# Mutating a minibinder against ribosomal RNA large subunit methyltransferase H

The target is ribosomal RNA large subunit methyltransferase H from Weeksellaceae.

Target sequence: MRIKLLCVGKTDDPRLRELITYYTARLPRHWNFVLVEIPDIKAKQSADLTKKQEAKLLQQQIDSGDYNILLDENGREYTSRQFSEKMMHLQNASIKKINFLIGGAYGFSEEMYRLAQEKISLSKMTFTHQMVRLFLIEQLYRADQILQGKPYHND

Starting binder: MNLFVRLIERFGDDPSAFLHAFEKVAVELAEEFAAANGGSMTPEVKEKLAREGFPEFLRRLREDGFDVDSPEVQRAIFALFEFFIEQLKN

Predicted starting complex, target first:
Amino acid sequence: MRIKLLCVGKTDDPRLRELITYYTARLPRHWNFVLVEIPDIKAKQSADLTKKQEAKLLQQQIDSGDYNILLDENGREYTSRQFSEKMMHLQNASIKKINFLIGGAYGFSEEMYRLAQEKISLSKMTFTHQMVRLFLIEQLYRADQILQGKPYHND
Amino acid sequence: MNLFVRLIERFGDDPSAFLHAFEKVAVELAEEFAAANGGSMTPEVKEKLAREGFPEFLRRLREDGFDVDSPEVQRAIFALFEFFIEQLKN
Repeated sequence: MRIKLLCVGKTDDPRLRELITYYTARLPRHWNFVLVEIPDIKAKQSADLTKKQEAKLLQQQIDSGDYNILLDENGREYTSRQFSEKMMHLQNASIKKINFLIGGAYGFSEEMYRLAQEKISLSKMTFTHQMVRLFLIEQLYRADQILQGKPYHND
Repeated sequence: MNLFVRLIERFGDDPSAFLHAFEKVAVELAEEFAAANGGSMTPEVKEKLAREGFPEFLRRLREDGFDVDSPEVQRAIFALFEFFIEQLKN
């Protein structure tokens, strides 16, 4: 089962990039994890047009049959154990590719909500979309530890 | 290698455990400070959290079993704490 994280905009804080690199390198090799950062749209234009352009760029990275999960503040919250069980369930359902998606400053277009199979939320507090990248990667690391039967700290 | 990665590695055998505890306690304190200060994380509330929240933050990390008594470690933790607060949206 392969995993991709699709994001809008670069991770531009070097402190955050190093933490992301640190945890990415520790993910299991069989996930073939890839972080893809599409370009920010810098045009002075409506939020709706920006979101539609972002959706087109995101969709270029998505294949037919991929399982798409949006990170969205209104999504389902998971404990680390529940998230590990989710990952195991997707693997047992023969899902070949999972895309986790983090939107830009304006969020997701309607097209992206229609494309997605699920929405998840990682925190009750709202963080920058760049910080959410680190949270997701660390949660993936923790889920793999749980699936291997290794000790883990509380949810 | 930056200060944050060095801090994570200092807690050695499970670097995920420290960052996880860090994230959990930071979010808990942020929620408490927001609730006590009008319900949102304004720049003013973020500054108050950074100034006044750190002693309690250290205490909770210590309760979770992390040896955070060294002044050098506390300085690195404070830098990461400030970074975490910077990443909170209003």

Every structure and outcome here is computed, and none is measured in an experiment.

## Isoleucine in place of Gln87

The first template, meaning the best design so far, is the starting binder. Its Gln87 hydrogen-bonds to target Thr128 through both backbone and side chain, and rests against Met131. With isoleucine there, the candidate comes out far behind in the prediction and has no reliable pose. Losing the polar side chain may be responsible.

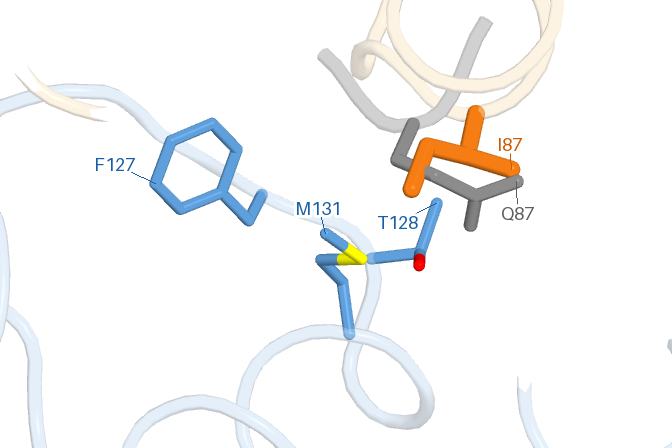
Isoleucine (orange, new) replaces Gln87 (gray, old) beside target Phe127, Thr128 and Met131 (blue). Throughout, dashed lines are the polar contacts of just the one model drawn; only those that persist from model to model count as bonds in the text.

## Leucine in place of Glu9, tyrosine in place of Asp14

Binder Glu9 lies against target Tyr22, while binder Asp14 only grazes Tyr141, Pro151 and His153. The prediction puts this candidate far behind, with its placement uncertain. Both mutations trade a negative charge for a greasier group, and their effects cannot be separated.

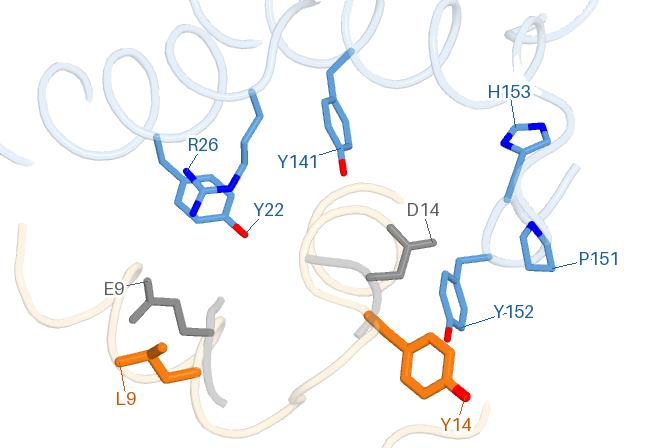
Leucine replaces Glu9 and tyrosine replaces Asp14, near target Tyr22, Tyr141, Pro151 and His153.

## Methionine in place of Ala30, glutamate in place of Phe84

Binder Ala30 touches target Met125, and binder Phe84 sits among Phe127, Met131 and Phe135. This pair falls far behind, and no dependable complex emerges. Putting a charge into that hydrophobic patch is a plausible cause, though the bulkier methionine could contribute.

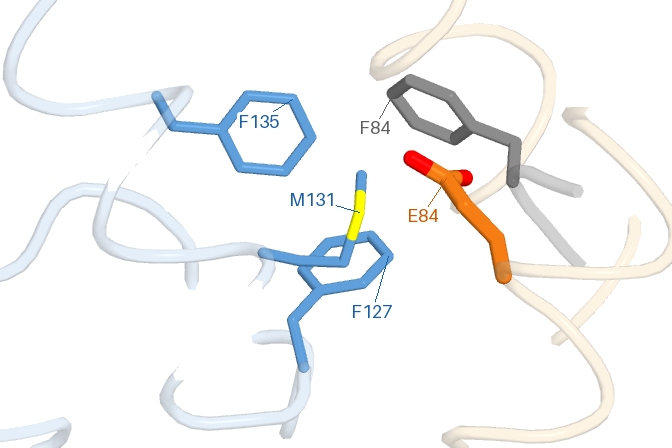
Glutamate replaces Phe84 beside target Phe127, Met131 and Phe135.

## Aspartate in place of Glu23

Binder Glu23 leans on target Phe135, close to the like charge of Glu138. Shortening it leaves the candidate behind the template. Asp23 still touches Phe135, but binder Asn2 loses its hydrogen bonds involving the backbone at target Arg15 and Glu18, and binder Ala30 leaves Met125. Shortening the acid without removing its charge seems to unsettle the fit.

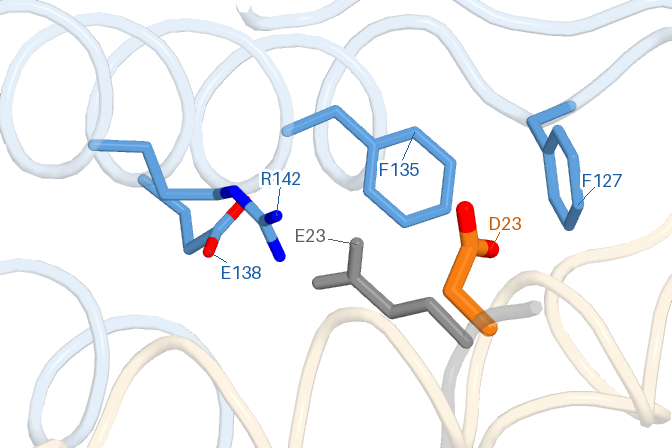
Aspartate replaces Glu23 near target Phe135, Glu138 and Arg142.

## Leucine in place of Glu31

Glu31, in the binder's second helix, lies against target Lys124 and Met125. Leucine comes out ahead in the prediction, and this candidate becomes the template. It keeps the same partners, while binder Pro15 gains contact with target Tyr141. A nonpolar side chain probably suits the methionine and the lysine's hydrocarbon stem better.

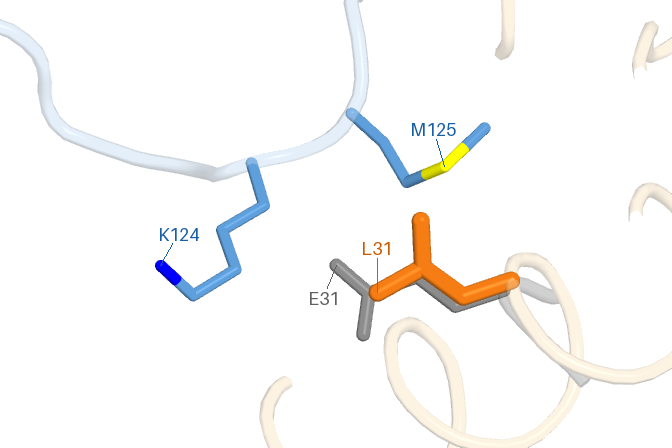
Leucine replaces Glu31 beside target Lys124 and Met125.

## Serine in place of Gln87

In the new template, Gln87 still bonds to target Thr128 and touches Met131. The serine candidate lands behind. The backbone bond and Met131 contact survive, but the side-chain bond disappears, as does the salt bridge from binder Glu86 to target Arg15. Serine is polar but apparently too short.

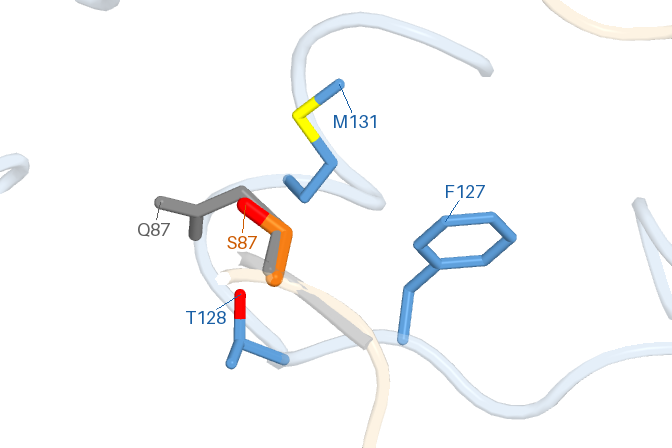
Serine replaces Gln87 near target Phe127, Thr128 and Met131.

## Phenylalanine in place of Leu19, leucine in place of Phe83

Binder Leu19 touches target Tyr23, and binder Phe83 covers Asp13, Arg15, Leu16 and Met131. Together the mutations come out ahead, and both enter the template.

Phe19 now reaches target Leu134, Phe135 and Glu138, while Leu83 keeps Arg15 and Leu16. Binder Ile8 gains target Tyr23, and binder Asn2 loses contacts with Glu18. The new ring may fill the hydrophobic surface more fully, but neither mutation can be credited alone.

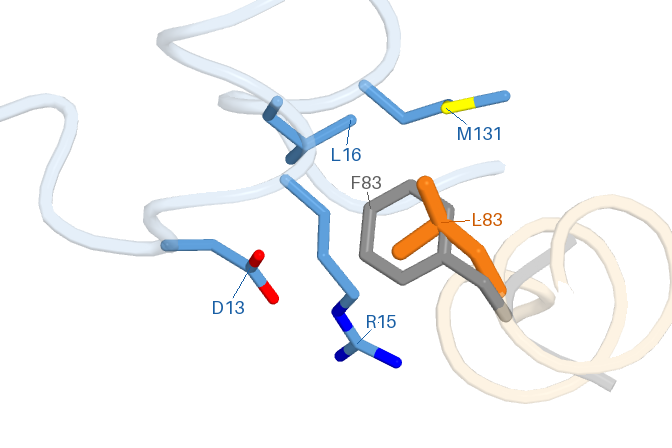
Leucine replaces Phe83 near target Asp13, Arg15, Leu16 and Met131.

## Asparagine in place of Phe4, aspartate in place of Gln87

Binder Phe4 rests on target Arg15 and Leu19. Binder Gln87 bonds to Thr128 and touches Leu16 and Met131. The candidate finishes far behind, with no trustworthy binding pose. Removing the ring, placing a charge beside nonpolar residues, or both could explain this.

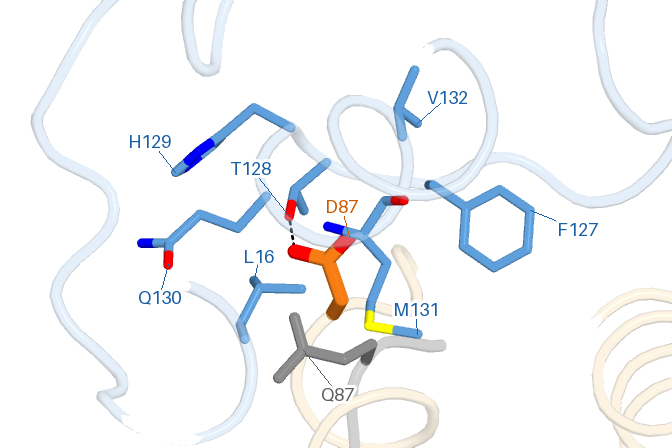
Aspartate replaces Gln87 near target Leu16, Thr128 and Met131.

## Valine in place of Phe84

The ring of binder Phe84 spans target Phe127 and Phe135. Valine drops the candidate far behind. It reaches only Phe127, and new contacts from binder Ser16 to target Arg142 and binder Val27 to Met125 do not compensate. This site seems to need size as well as hydrophobicity.

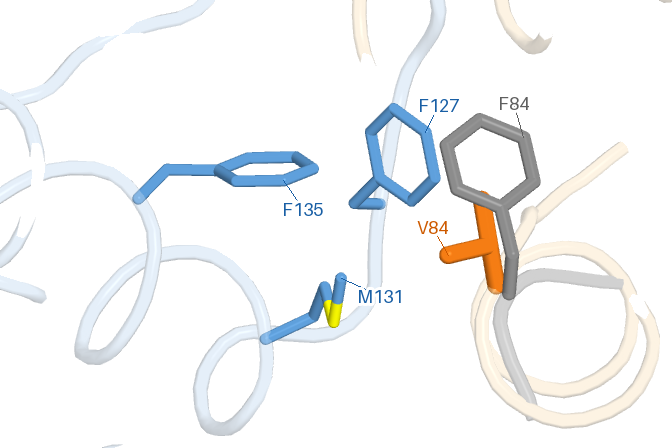
Valine replaces Phe84 beside target Phe127, Met131 and Phe135.

## Serine in place of Ile8

Ile8, in the binder's first helix, nestles against target Tyr22 and Tyr23. In the prediction, serine trails by a wide margin. It makes no lasting contact with the target. Binder Glu9 also loses its hydrogen bond to Tyr22, binder Pro15 leaves Tyr141, and binder Phe84 leaves Phe135. Isoleucine's fit against the tyrosines probably steadies the wider interface.

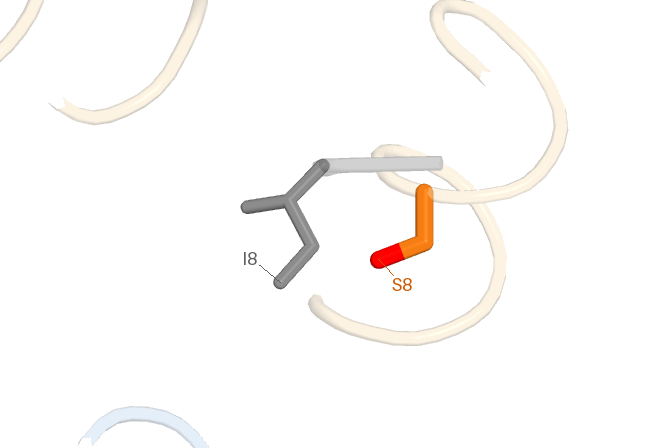
Serine replaces Ile8, with the old binder laid onto the new pose and no target residue close enough to draw.

## Tyrosine in place of Ile8, histidine in place of Phe19

Binder Ile8 touches target Tyr22 and Tyr23, and binder Phe19 meets Leu134, Phe135 and Glu138. This candidate comes out far behind.

Tyr8 merely brushes target Leu19 and Tyr22, while His19 leaves the old partners to hydrogen-bond with target Tyr23. Binder Pro15 and Val27 lose contacts too. The new bond seems a poor exchange for hydrophobic packing, though either mutation could drive the loss.

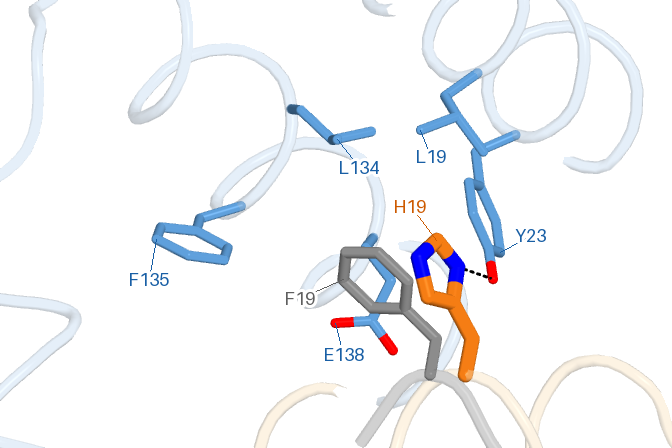
Histidine replaces Phe19 near target Tyr23, Leu134, Phe135 and Glu138.

## Tyrosine in place of Val27

Binder Val27 sits against target Phe127. The prediction places the tyrosine candidate far behind the template. Tyr27 lies along target Ser123, Lys124 and Met125, bonding to the Lys124 backbone, but leaves Phe127. Binder Phe19 loses Phe135, and binder Leu31 loses Lys124. The ring is probably too large, gaining contacts at its neighbors' expense.

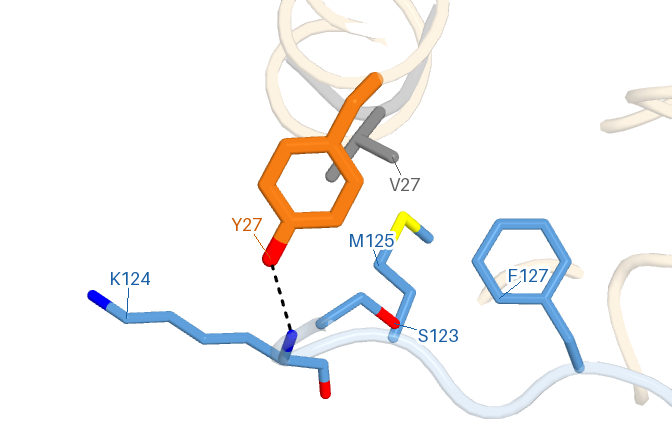
Tyrosine replaces Val27 near target Ser123, Lys124, Met125 and Phe127.

## Lysine in place of Glu23

Binder Glu23 still touches target Phe135, near the negative Glu138. Reversing its charge brings the candidate out ahead, and lysine joins the template.

Lys23 keeps Phe135 and hydrogen-bonds to the backbone of target Leu122. Binder Ser16 switches its bond from target Glu138 to Arg142, and binder Phe84 regains Met131. Lysine likely helps by removing repulsion while offering the reach and hydrogen-bond donor that aspartate lacks.

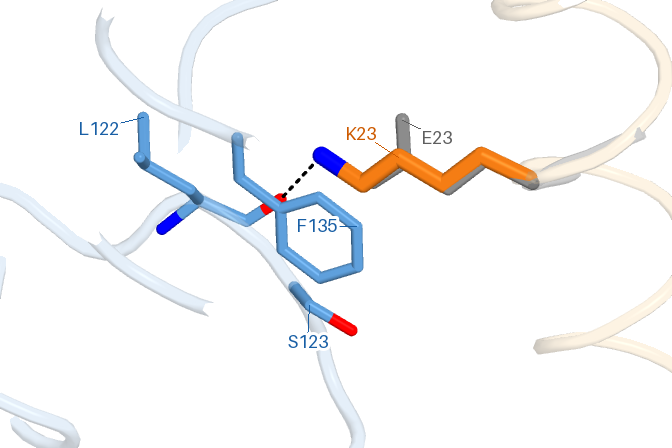
Lysine replaces Glu23 near target Leu122, Ser123 and Phe135.

## Glutamate in place of Asp64

Asp64, in the binder's third helix, has no persistent target partner. Glutamate comes out level in the prediction, so the template stays. The longer side chain hydrogen-bonds to target Asn154, but a bond so near the target's chain end may be too exposed to matter.

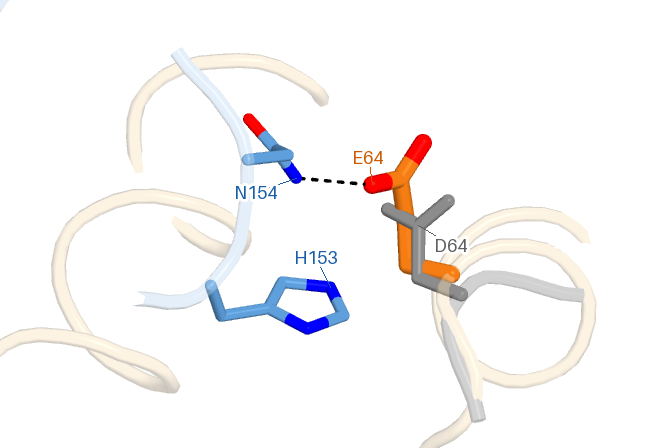
Glutamate replaces Asp64 near target His153 and Asn154.

## Asparagine in place of Gln87

Binder Gln87 holds its backbone and side-chain bonds to target Thr128 and rests on Met131. The asparagine candidate roughly ties with the template and is not carried forward. All those contacts persist. Set beside isoleucine and serine, this suggests that a neutral amide able to reach Thr128 is what counts.

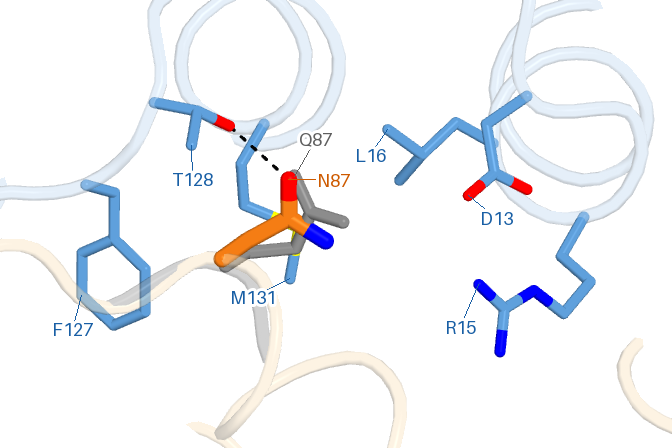
Asparagine replaces Gln87 near target Leu16, Thr128 and Met131.

## Isoleucine in place of Val5

Binder Val5 touches target Tyr22. With isoleucine the prediction is essentially unchanged, and valine stays. Ile5 also reaches target Glu18, binder His20 bonds to Arg142, and binder Gln87 touches Leu16. The contacts do not explain why these additions bring no gain.

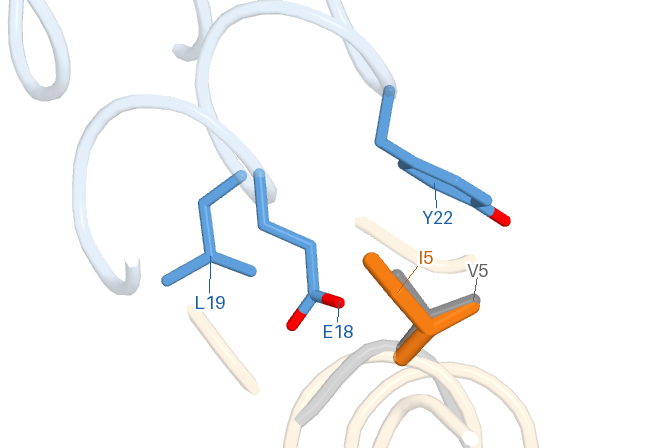
Isoleucine replaces Val5 near target Glu18, Leu19 and Tyr22.

## The resulting design

The best design carries phenylalanine in place of Leu19, lysine in place of Glu23, leucine in place of Glu31 and leucine in place of Phe83. It comes out far ahead of the starting binder in the prediction, and its interface is modelled with confidence.

Final binder: MNLFVRLIERFGDDPSAFFHAFKKVAVELALEFAAANGGSMTPEVKEKLAREGFPEFLRRLREDGFDVDSPEVQRAIFALFELFIEQLKN

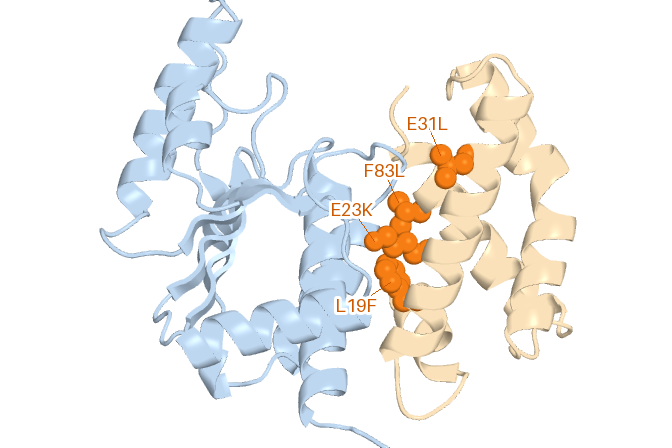
The final complex shows the target in pale blue, the binder in pale orange and the side chains that differ from the start as orange spheres.

## What this target wants from a binder

The predictions favor hydrophobic side chains of the right size. Binder position 84 suits a large ring against target Phe127, Met131 and Phe135, and position 8 suits isoleucine against Tyr22 and Tyr23. Position 27 does best with compact valine, and position 31 with leucine beside target Met125. Binder Phe19 and Leu83 are favored as a pair. Binder Phe4, Pro15, Leu88 and Lys89 also line the interface, though none is tested alone.

Among the binder's polar positions, the predictions favor lysine at 23, bonding to the target Leu122 backbone, and glutamine or asparagine at 87, bonding to Thr128. They argue against an acid at 23, a small side chain at 8 or 84, a bulky ring at 27, and isoleucine or serine at 87. An extra hydrogen bond is not expected to improve binding if it is peripheral or costs hydrophobic packing.